Antibody substitutions at a helical site on CutA1

A lone histidine, able to donate or accept a hydrogen bond, sits among glutamates, lysines and an arginine on a mostly helical patch of the target, the CutA1 divalent ion tolerance protein from the Microgenomates group. The binder designed against this patch is an antibody Fv, made of a VH and a VL chain. All structures and binding effects described here are computed predictions, and none is an experimental finding.

Target sequence: MVYYLSMDEVSMKPVFINIPCPTKEEAIKLCTGLLEQELCVTTKIYEHVRLMWLEEKKITGDDVVIMTLKTTDINIPKIHRYMAEHHSWGNPCVEVGGIPVSRSSPSSLICVDLV

Starting design: VH: EVQLQQSGAELVKPGASVKLSCTASGFSIDLNLIHWVKQRPEQGLEWIGRINPLNGRIKYDPKFQGKATITADTSSNTAYLQLSSLTSEDTAVYYCARLPPDPYWGQGTTLTVSS VL: DIVLTQSQKFMSTSVGDRVSVTCKASQNIDILLAWYQQKPGQSPKALIYSADIRESGVPDRFTGSGSGTDFTLTISNVQSEDLAEYFCQQFSEYPWTFGGGTKLEIK

Folding the sequences together gives this model.
């Protein structure tokens, strides 16, 4: 019991992870694989995302597809390995952010009411 | 190069058990579901089940519950299919495979159950 | 269990023709269907993922279409090496199931 109470105090933090993809087709393949591997609980795919930045005093941009994963921080290293193995770029940008959790399901990690 | 190398043909007697192996190269099985599929000419392809080697979770078709035992050893990058209480109905070609989203099939193992 | 029905068990065609292999699901599976090719004496090879996404290295003459319950694999400009059995597979719900197969013969 005492040992379990120590482990019960270790929490996993809910995170979202954004990963750019060159095409919707690849994003669908990657998201499907991540869900089947149980590395995330939900995914979203945003098409027609205009990525913009300043480069050498010029505003430039590129059109990308963004896949968004809802998962926990314990899965971040495994998701990095998954992307290295399956993503066509080999080493895509993996952006991690925390999620304020609201109650819409008993497994609040997979469902957020706002933002 | 992705490969799934399966163990050699087996000739076994009714009532025995057999353990078929499937070794991956070019990818890590702990980031890929490994499926087992039975093929007979008149019954076509039958999904037996799959294992998630990362978390050890297994799903079986109910028809194979009690007949088949799927295991994996991530240190040897190998998945296994054990078939028990063999009958002539178990005579088939058995494949290990990655299935969607990034499919690849092993070469198959022929099992013959003969008295 | 979801039943996948390929109504044509055998099809015969000629080099250069266009042929369509059909697969009907017993319930809505959205786009969660794959197509495989199995040449004689070989293991299955993936052709199409998610109803219409061609796998890497698959020739453009292979096209998948459909959603819901009705799916089609179309082979345009059939080649002699397309002699094979073609089957669909659903990955909508466990247990995963396969169609009965369609054997394509080339005259």
């Amino acid at each position: 019991m005492v040992y379990y109470l120590s482990m019960d105090e270790v929490s996993m933090k809910p995170v979202f992870i954004n990963i750019p993809c060159p095409t919707k087709e690849e994003a669908i393949k990657l998201c499907t694989g991540l869900l089947e591997q149980e590395l995330c609980v939900t995914t979203k795919i945003y098409e027609h995302v205009r990525l913009m930045w300043l480069e050498e005093k010029k505003i430039t941009g590129d059109d990308v597809v963004i896949m968004t994963l809802k998962t926990t921080d314990i899965n971040i290293p495994k998701i990095h390995r998954y992307m290295a193995e399956h993503h066509s770029w080999g080493n895509p940008c993996v952006e991690v952010g925390g999620i304020p959790v609201s109650r819409s399901s008993p497994s609040s990690l997979i469902c957020v009411d706002l933002v | 190069e992705v490969q799934l190398q399966q163990s050699g043909a087996e000739l076994v007697k009714p009532g025995a058990s057999v353990k078929l192996s499937c070794t991956a190269s070019g990818f890590s099985i702990d980031l890929n579901l490994i499926h087992w599929v039975k093929q007979r000419p008149e019954q076509g392809l039958e999904w037996i089940g799959r294992i998630n080697p990362l978390n050890g979770r297994i799903k079986y078709d109910p028809k194979f519950q009690g007949k088949a035992t799927i295991t994996a050893d991530t240190s040897s990058n190998t998945a296994y299919l054990q078939l028990s209480s063999l009958t002539s109905e178990d005579t088939a070609v058995y494949y290990c495979a990655r299935l969607p989203p990034d499919p690849y099939w092993g070469q198959g193992t022929t099992l013959t159950v003969s008295s | 269990d979801i039943v996948l029905t390929q109504s044509q068990k055998f099809m015969s065609t000629s080099v250069g023709d266009r042929v369509s292999v059909t697969c009907k699901a017993s319930q809505n599976i959205d786009i969660l269907l794959a197509w495989y090719q199995q040449k004689p004496g070989q293991s299955p090879k993936a052709l199409i993922y998610s109803a219409d996404i061609r796998e890497s290295g698959v020739p453009d003459r292979f096209t998948g279409s459909g959603s819901g319950t009705d799916f089609t694999l179309t082979i345009s400009n059939v080649q002699s090496e397309d002699l094979a059995e073609y089957f669909c597979q659903q990955f909508s719900e466990y247990p995963w199931t396969f169609g009965g197969g369609t054997k394509l013969e080339i005259k």

Residues are numbered sequentially along each chain, not by an antibody scheme. Binder residues carry the label VH or VL.

In the starting model, CDR-H1 lies against target Gln37, Arg81, Glu85 and His86, while VH Arg50 and VH Arg57 in CDR-H2 form salt bridges with target Glu38. CDR-H3 and VL meet the stretch from target Glu25 to Glu36. Each step alters the running best, initially the starting design, and is compared with it. A substitution is carried forward only if predicted binding improves.

Step 1. VL glutamate 55 to threonine is flagged as a predicted affinity loss. VL Glu55, in CDR-L2, forms a salt bridge with target Lys29. Threonine is shorter and uncharged, so it cannot reproduce that pairing. The variant yields no reliable bound structure, which leaves the missing charge as a likely explanation.

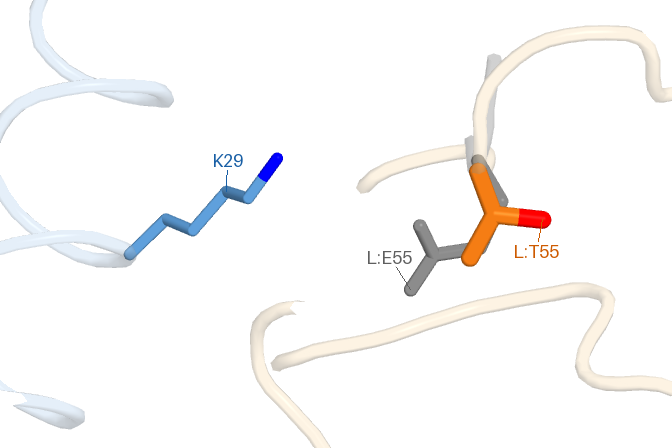
VL glutamate 55 to threonine beside target Lys29, with the old side chain in gray, the new one in orange and target residues in blue. Only one of the repeated predictions is pictured each time, with dashes for its possible hydrogen bonds; the text counts only contacts that most of the models share.

Step 2. Computed against the running best, VL glutamate 55 to leucine is negative for binding. Leucine has roughly the bulk of glutamate but offers only hydrocarbon to the amino group of target Lys29, and its placement is again uncertain. With both a polar and a hydrophobic replacement falling short, the negative charge appears to be what matters. VL Glu55 stays.

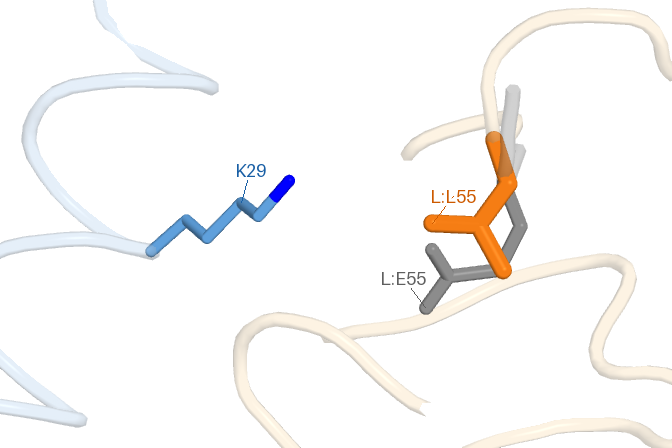
VL glutamate 55 to leucine, with target Lys29.

Step 3. The variant with VH asparagine 32 to proline has lower predicted affinity than the running best. VH Asn32, in CDR-H1, hydrogen bonds to target Glu85 and His86. Proline has neither a side-chain amide nor a backbone NH, and it restricts the shape of the loop. Any of these could contribute, but the model is too uncertain to show new contacts.

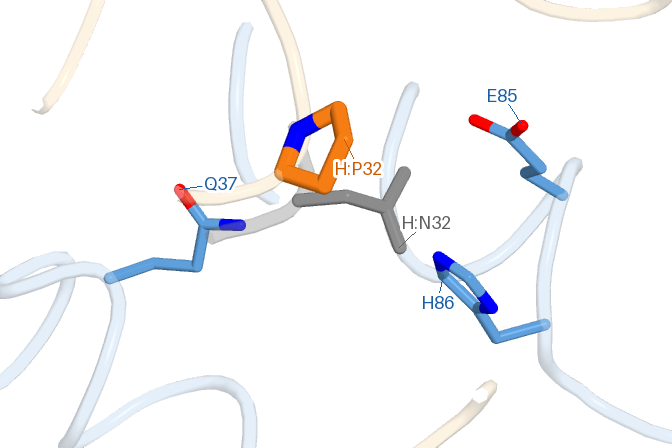
VH asparagine 32 to proline, with target Gln37, Glu85 and His86.

Step 4. The sequence containing VH asparagine 55 to arginine is predicted to bind the target more loosely. VH Asn55, in CDR-H2, only brushes target Gln37 and Glu38, so there is little direct contact to lose. The arginine cannot be placed with confidence. A long cation may be hard to accommodate near target Lys78, in a loop that already carries VH Arg50 and VH Arg57.

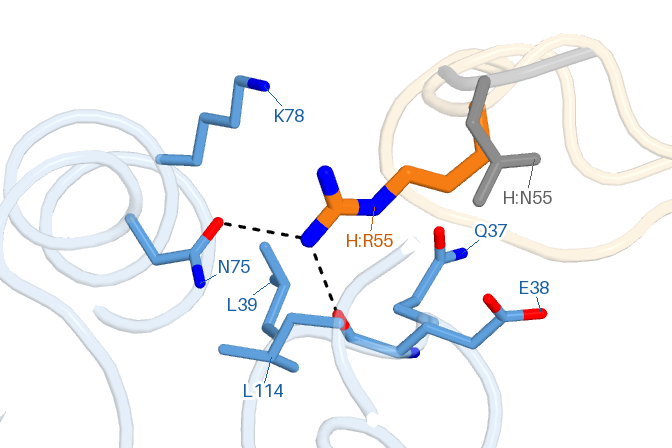
VH asparagine 55 to arginine, with target Gln37, Glu38, Asn75 and Lys78.

Step 5. VH aspartate 102 to serine is flagged as making no real difference to predicted affinity. VH Asp102, in CDR-H3, hydrogen bonds to target His86, whereas the shorter serine hardly reaches it. That bond seems to contribute little in this setting. A tie does not displace the running best, so the aspartate remains.

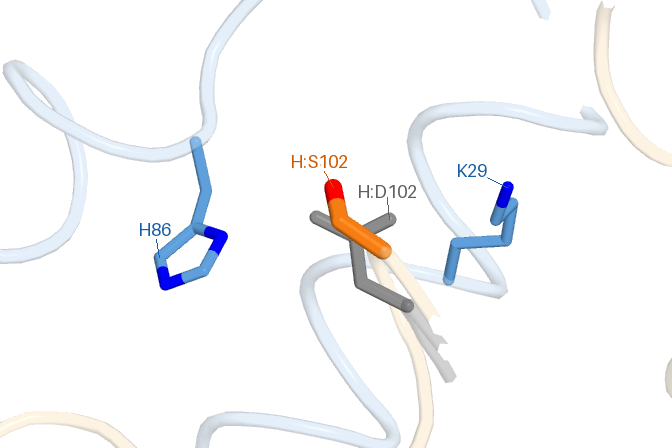
VH aspartate 102 to serine, with target Lys29 and His86.

Step 6. For VL tyrosine 94 to proline, the computed effect on binding is negative. VL Tyr94, in CDR-L3, has no consistent contact with the target at this stage, and the variant gives no trustworthy bound arrangement, so contacts do not explain the result. Proline may distort the loop that holds VL Trp96 against target Glu36.

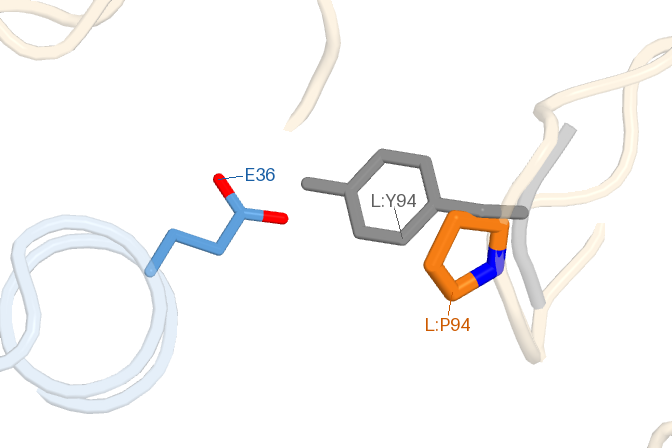
VL tyrosine 94 to proline, with target Glu36.

Step 7. With VH phenylalanine 27 to isoleucine, modelled affinity roughly matches the running best. The CDR-H1 phenylalanine only grazes target Glu85, while isoleucine rests against it. Elsewhere, VH Asn32 and VH Asp102 lose their hydrogen bonds to target His86, and the backbone of VH Pro101 loses its bond to target Lys29. The gain and the losses may cancel, and the substitution is not kept.

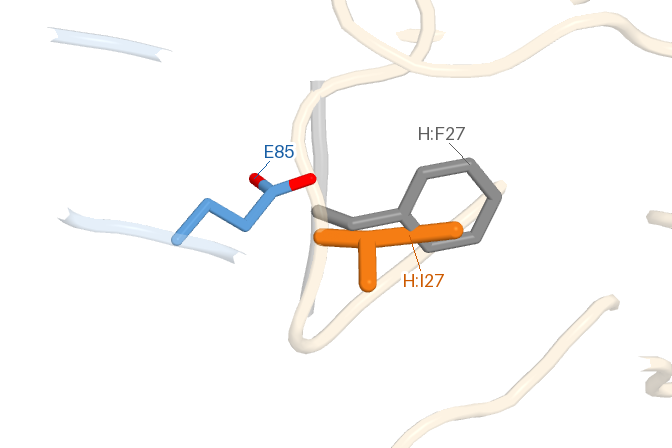
VH phenylalanine 27 to isoleucine, with target Glu85.

Step 8. The sequence carrying VH asparagine 32 to phenylalanine is expected to bind less tightly. A phenyl ring cannot replace the hydrogen bonds from the amide to target Glu85 and His86, and no dependable structure emerges. Taken with the proline result, this suggests that the position needs a compact polar side chain.

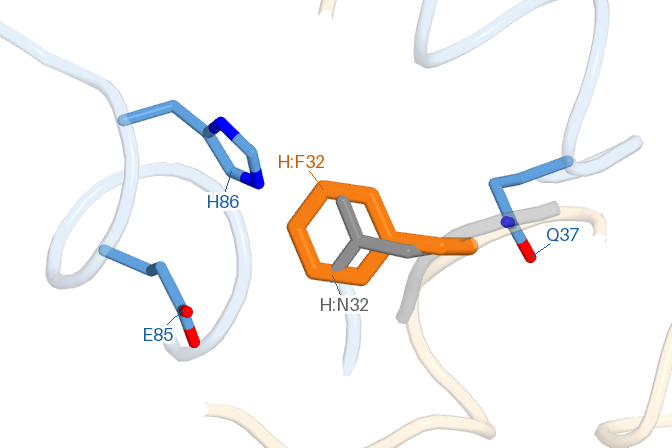
VH asparagine 32 to phenylalanine, with target Gln37, Glu85 and His86.

Step 9. VH proline 53 to alanine is flagged as a predicted affinity gain. Neither residue makes lasting contact with the target, so the interface offers no direct explanation. Removing the proline ring may let CDR-H2 settle more comfortably, since the neighbors VH Asn52 and VH Leu54 both touch the target. VH Ala53 joins the running best.

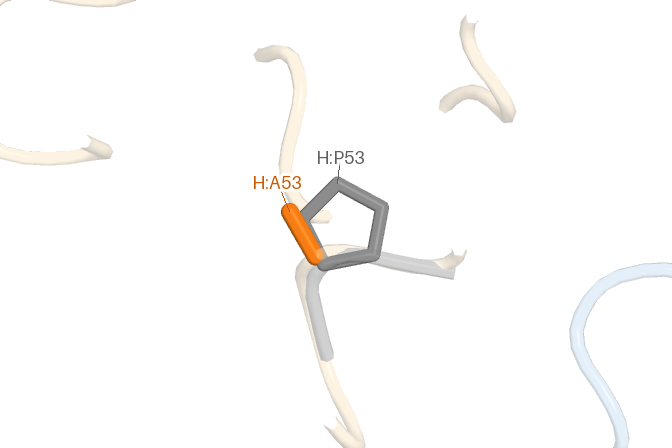
VH proline 53 to alanine, with no target residue close enough to be drawn.

Step 10. Computed against the running best, VH proline 100 to phenylalanine is positive for binding. The proline makes no stable target contact, whereas the new ring lies against target Thr32. The rest of CDR-H3 adjusts: VH Pro101 trades target Gly33 for His86, and VH Asp102 exchanges its hydrogen bond to target His86 for a salt bridge with Lys29. VH Leu31 also reaches target Tyr82. The benefit may therefore come from reshaping the loop and need not lie in the ring itself. VH Phe100 is carried forward.

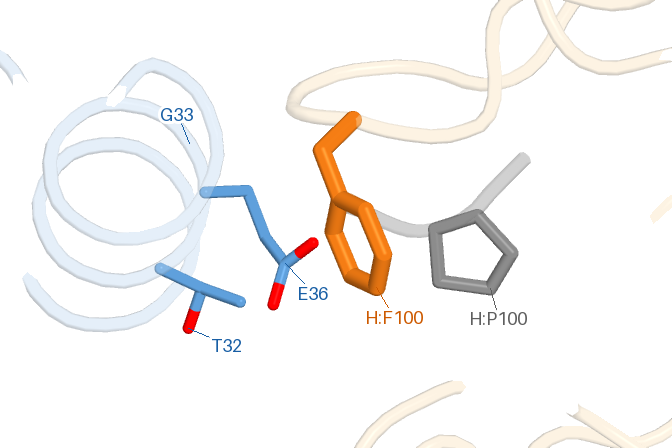
VH proline 100 to phenylalanine, with target Thr32, Gly33 and Glu36.

Step 11. The variant with VH leucine 54 to aspartate has higher predicted affinity than the running best. This CDR-H2 leucine leans on target Leu39 and Lys78. Aspartate gives up the former but stays against the lysine and adds a salt bridge to it, while VH Leu31 shifts from target Tyr82 to Lys78. Matching the charge of the lysine appears to be worth more than the lost hydrophobic contact. VH Asp54 is kept.

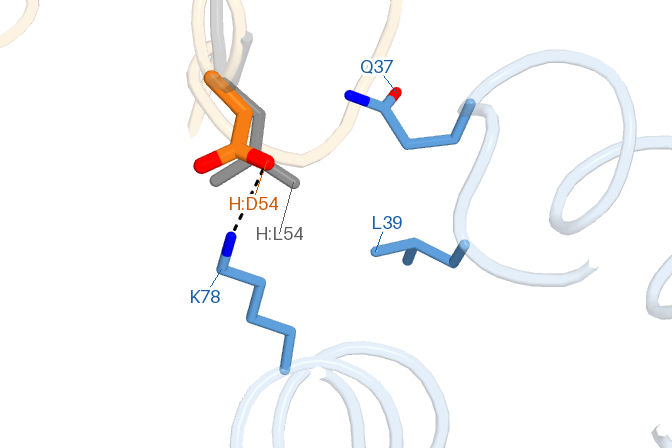
VH leucine 54 to aspartate, with target Gln37, Leu39 and Lys78.

Step 12. The sequence containing VH leucine 31 to arginine is predicted to bind more loosely. VH Leu31, in CDR-H1, nestles against target Lys78 and Arg81, whose long side chains offer hydrocarbon surface below their charged tips. Arginine gains a salt bridge to target Glu85 but brings positive charge close to Arg81. VH Asp30 loses its salt bridge to target Arg81 and its backbone bond to Gln37, and VH His35 replaces VL Tyr94 as a hydrogen-bond partner of target Glu36. Repulsion and disturbed neighbors probably outweigh the new pairing.

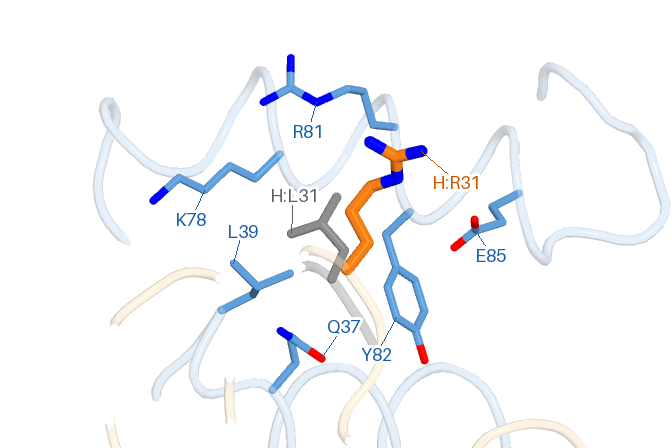
VH leucine 31 to arginine, with target Lys78, Arg81, Tyr82 and Glu85.

Step 13. VH phenylalanine 100 to alanine is flagged as about neutral for predicted affinity. In the running best, the ring covers target Thr32 and Glu36, while alanine only skims Gly33 and Glu36. VL Phe91 now meets target Thr32 and VH Leu31 regains Tyr82, although VL Tyr94 and VL Trp96 lose touch with target Glu36. Since so small a residue does about as well, the gain in step 10 may owe more to removing proline than to adding a ring. VH Phe100 stays.

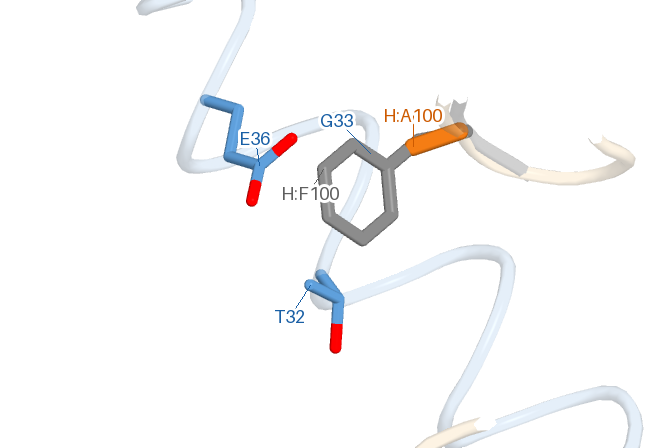
VH phenylalanine 100 to alanine, with target Thr32, Gly33 and Glu36.

Step 14. For VH aspartate 30 to glutamate, the computed effect on binding is essentially flat. Either CDR-H1 acid forms a salt bridge with target Arg81 and a backbone hydrogen bond to target Gln37. The flexible arginine presumably accommodates the extra methylene group, and the running best retains VH Asp30.

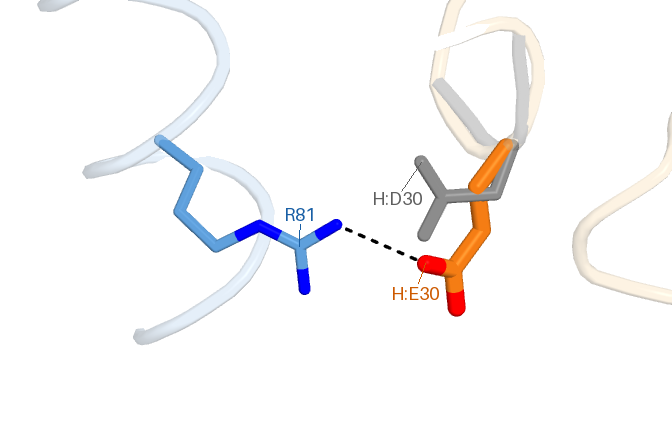
VH aspartate 30 to glutamate, with target Arg81.

Step 15. With VH proline 101 to glutamate, modelled affinity falls below the running best. This CDR-H3 proline fits against target Lys29, Leu30 and His86. Glutamate keeps the histidine contact and both touches and hydrogen bonds to target Tyr82, but leaves Lys29 and Leu30. VH Leu31 also moves from target Lys78 to Tyr82. A compact nonpolar ring seems better suited to this spot than a carboxylate, which is costly to remove from water.

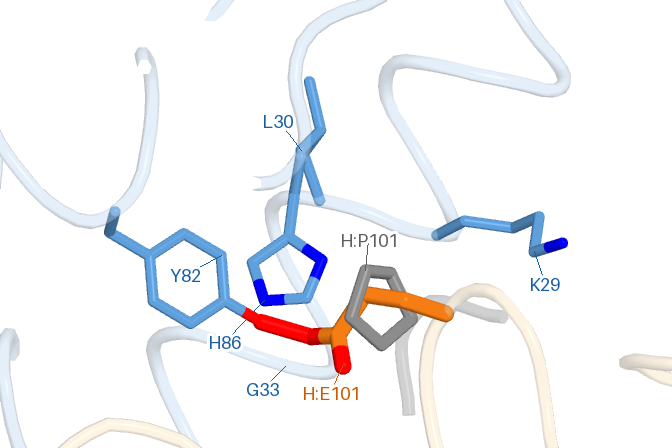
VH proline 101 to glutamate, with target Lys29, Leu30, Tyr82 and His86.

Step 16. The sequence combining VH leucine 31 to phenylalanine, VH asparagine 32 to histidine and VH asparagine 55 to arginine is expected to bind less tightly. VH Phe31 still lies against target Lys78 and Arg81. VH His32 keeps the bonds to target Gln37 and His86 and presses against the latter, but drops the bond to Glu85. VH Arg55 hydrogen bonds to target Asn75 and the Glu38 backbone, at the price of approaching the positive Lys78. Among other shifts, VH Asp30 loses its salt bridge to target Arg81, and VH Ser28 its backbone bond to target Glu85. No single substitution can be blamed, although the arginine is also unfavorable alone in step 4.

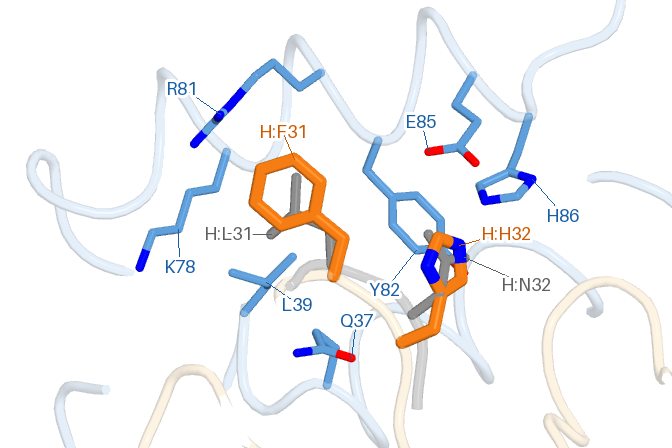
VH leucine 31 to phenylalanine and VH asparagine 32 to histidine, with target Gln37, Lys78, Arg81, Glu85 and His86.

Step 17. VH serine 28 to threonine, VH leucine 31 to isoleucine and VL tryptophan 96 to tyrosine are together flagged as a predicted affinity gain. In CDR-H1, VH Thr28 preserves the serine's hydrogen bonds to target Glu85 and also bonds to Arg81. VH Ile31 extends the packing from target Lys78 and Arg81 to Tyr82 and Glu85. In CDR-L3, VL Tyr96 stays against target Glu36 and adds a hydrogen bond to it. Each substitution keeps its old contacts while adding to them, which plausibly explains the gain, but their shares cannot be separated. All three are carried forward.

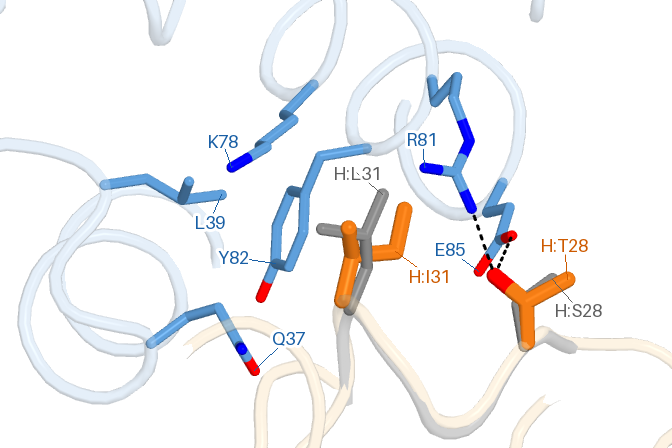
VH leucine 31 to isoleucine and VH serine 28 to threonine, with target Lys78, Arg81, Tyr82 and Glu85.

Step 18. Computed against the running best, VH isoleucine 31 to tyrosine is negative for binding. Tyrosine still touches target Lys78 and Arg81 but no longer Tyr82 or Glu85. Target Arg81 also loses its hydrogen bond with VH Thr28 and its salt bridge with VH Asp30. That bridge likewise disappears in steps 12 and 16, suggesting that a large side chain at VH position 31 disrupts it. VH Ile31 stays.

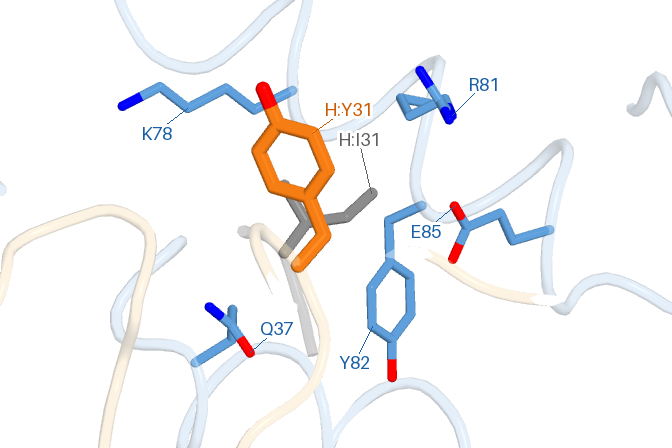
VH isoleucine 31 to tyrosine, with target Lys78, Arg81, Tyr82 and Glu85.

The best design overall comes from step 17 and differs from the start by VH Thr28, Ile31, Ala53, Asp54 and Phe100, along with VL Tyr96. It is predicted to bind far better than the starting design, and its interface is modelled with confidence.

Final design: VH: EVQLQQSGAELVKPGASVKLSCTASGFTIDINLIHWVKQRPEQGLEWIGRINADNGRIKYDPKFQGKATITADTSSNTAYLQLSSLTSEDTAVYYCARLFPDPYWGQGTTLTVSS VL: DIVLTQSQKFMSTSVGDRVSVTCKASQNIDILLAWYQQKPGQSPKALIYSADIRESGVPDRFTGSGSGTDFTLTISNVQSEDLAEYFCQQFSEYPYTFGGGTKLEIK

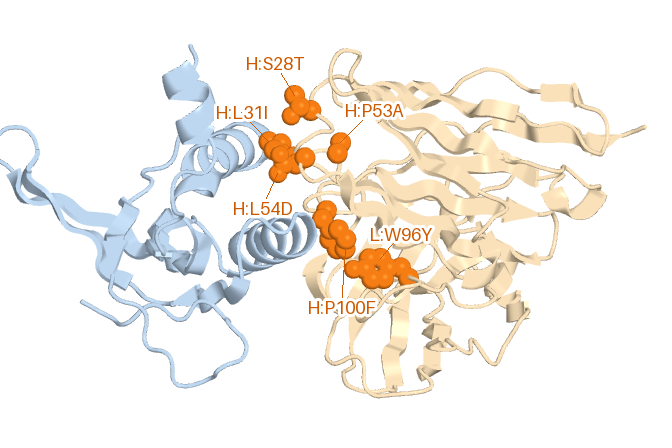
The whole final complex, with the target in pale blue, the binder in pale orange and the side chains that differ from the start as orange spheres.

Against this target, the predictions favor a binder that complements the charges of the site. Acids at VL 55 and VH 102 pair with target Lys29, an aspartate at VH 54 pairs with target Lys78, and either acid at VH 30 serves target Arg81. VH Arg50 and VH Arg57 pair with target Glu38, though neither is varied here. Around these charges, the favored design places compact hydrogen-bonding residues, VH Thr28 and VH Asn32, beside target Glu85, and VL Tyr94 and VL Tyr96 beside target Glu36.

For packing, the predictions favor a medium-sized aliphatic residue at VH 31 and proline at VH 101. They prefer alanine to proline at VH 53, and accept either phenylalanine or alanine at VH 100. They argue against removing the charge at VL 55, putting proline or phenylalanine at VH 32, introducing proline at VL 94, placing arginine near the target's own positive charges at VH 31 or VH 55, and adding bulk at VH 31 that separates VH Asp30 from target Arg81.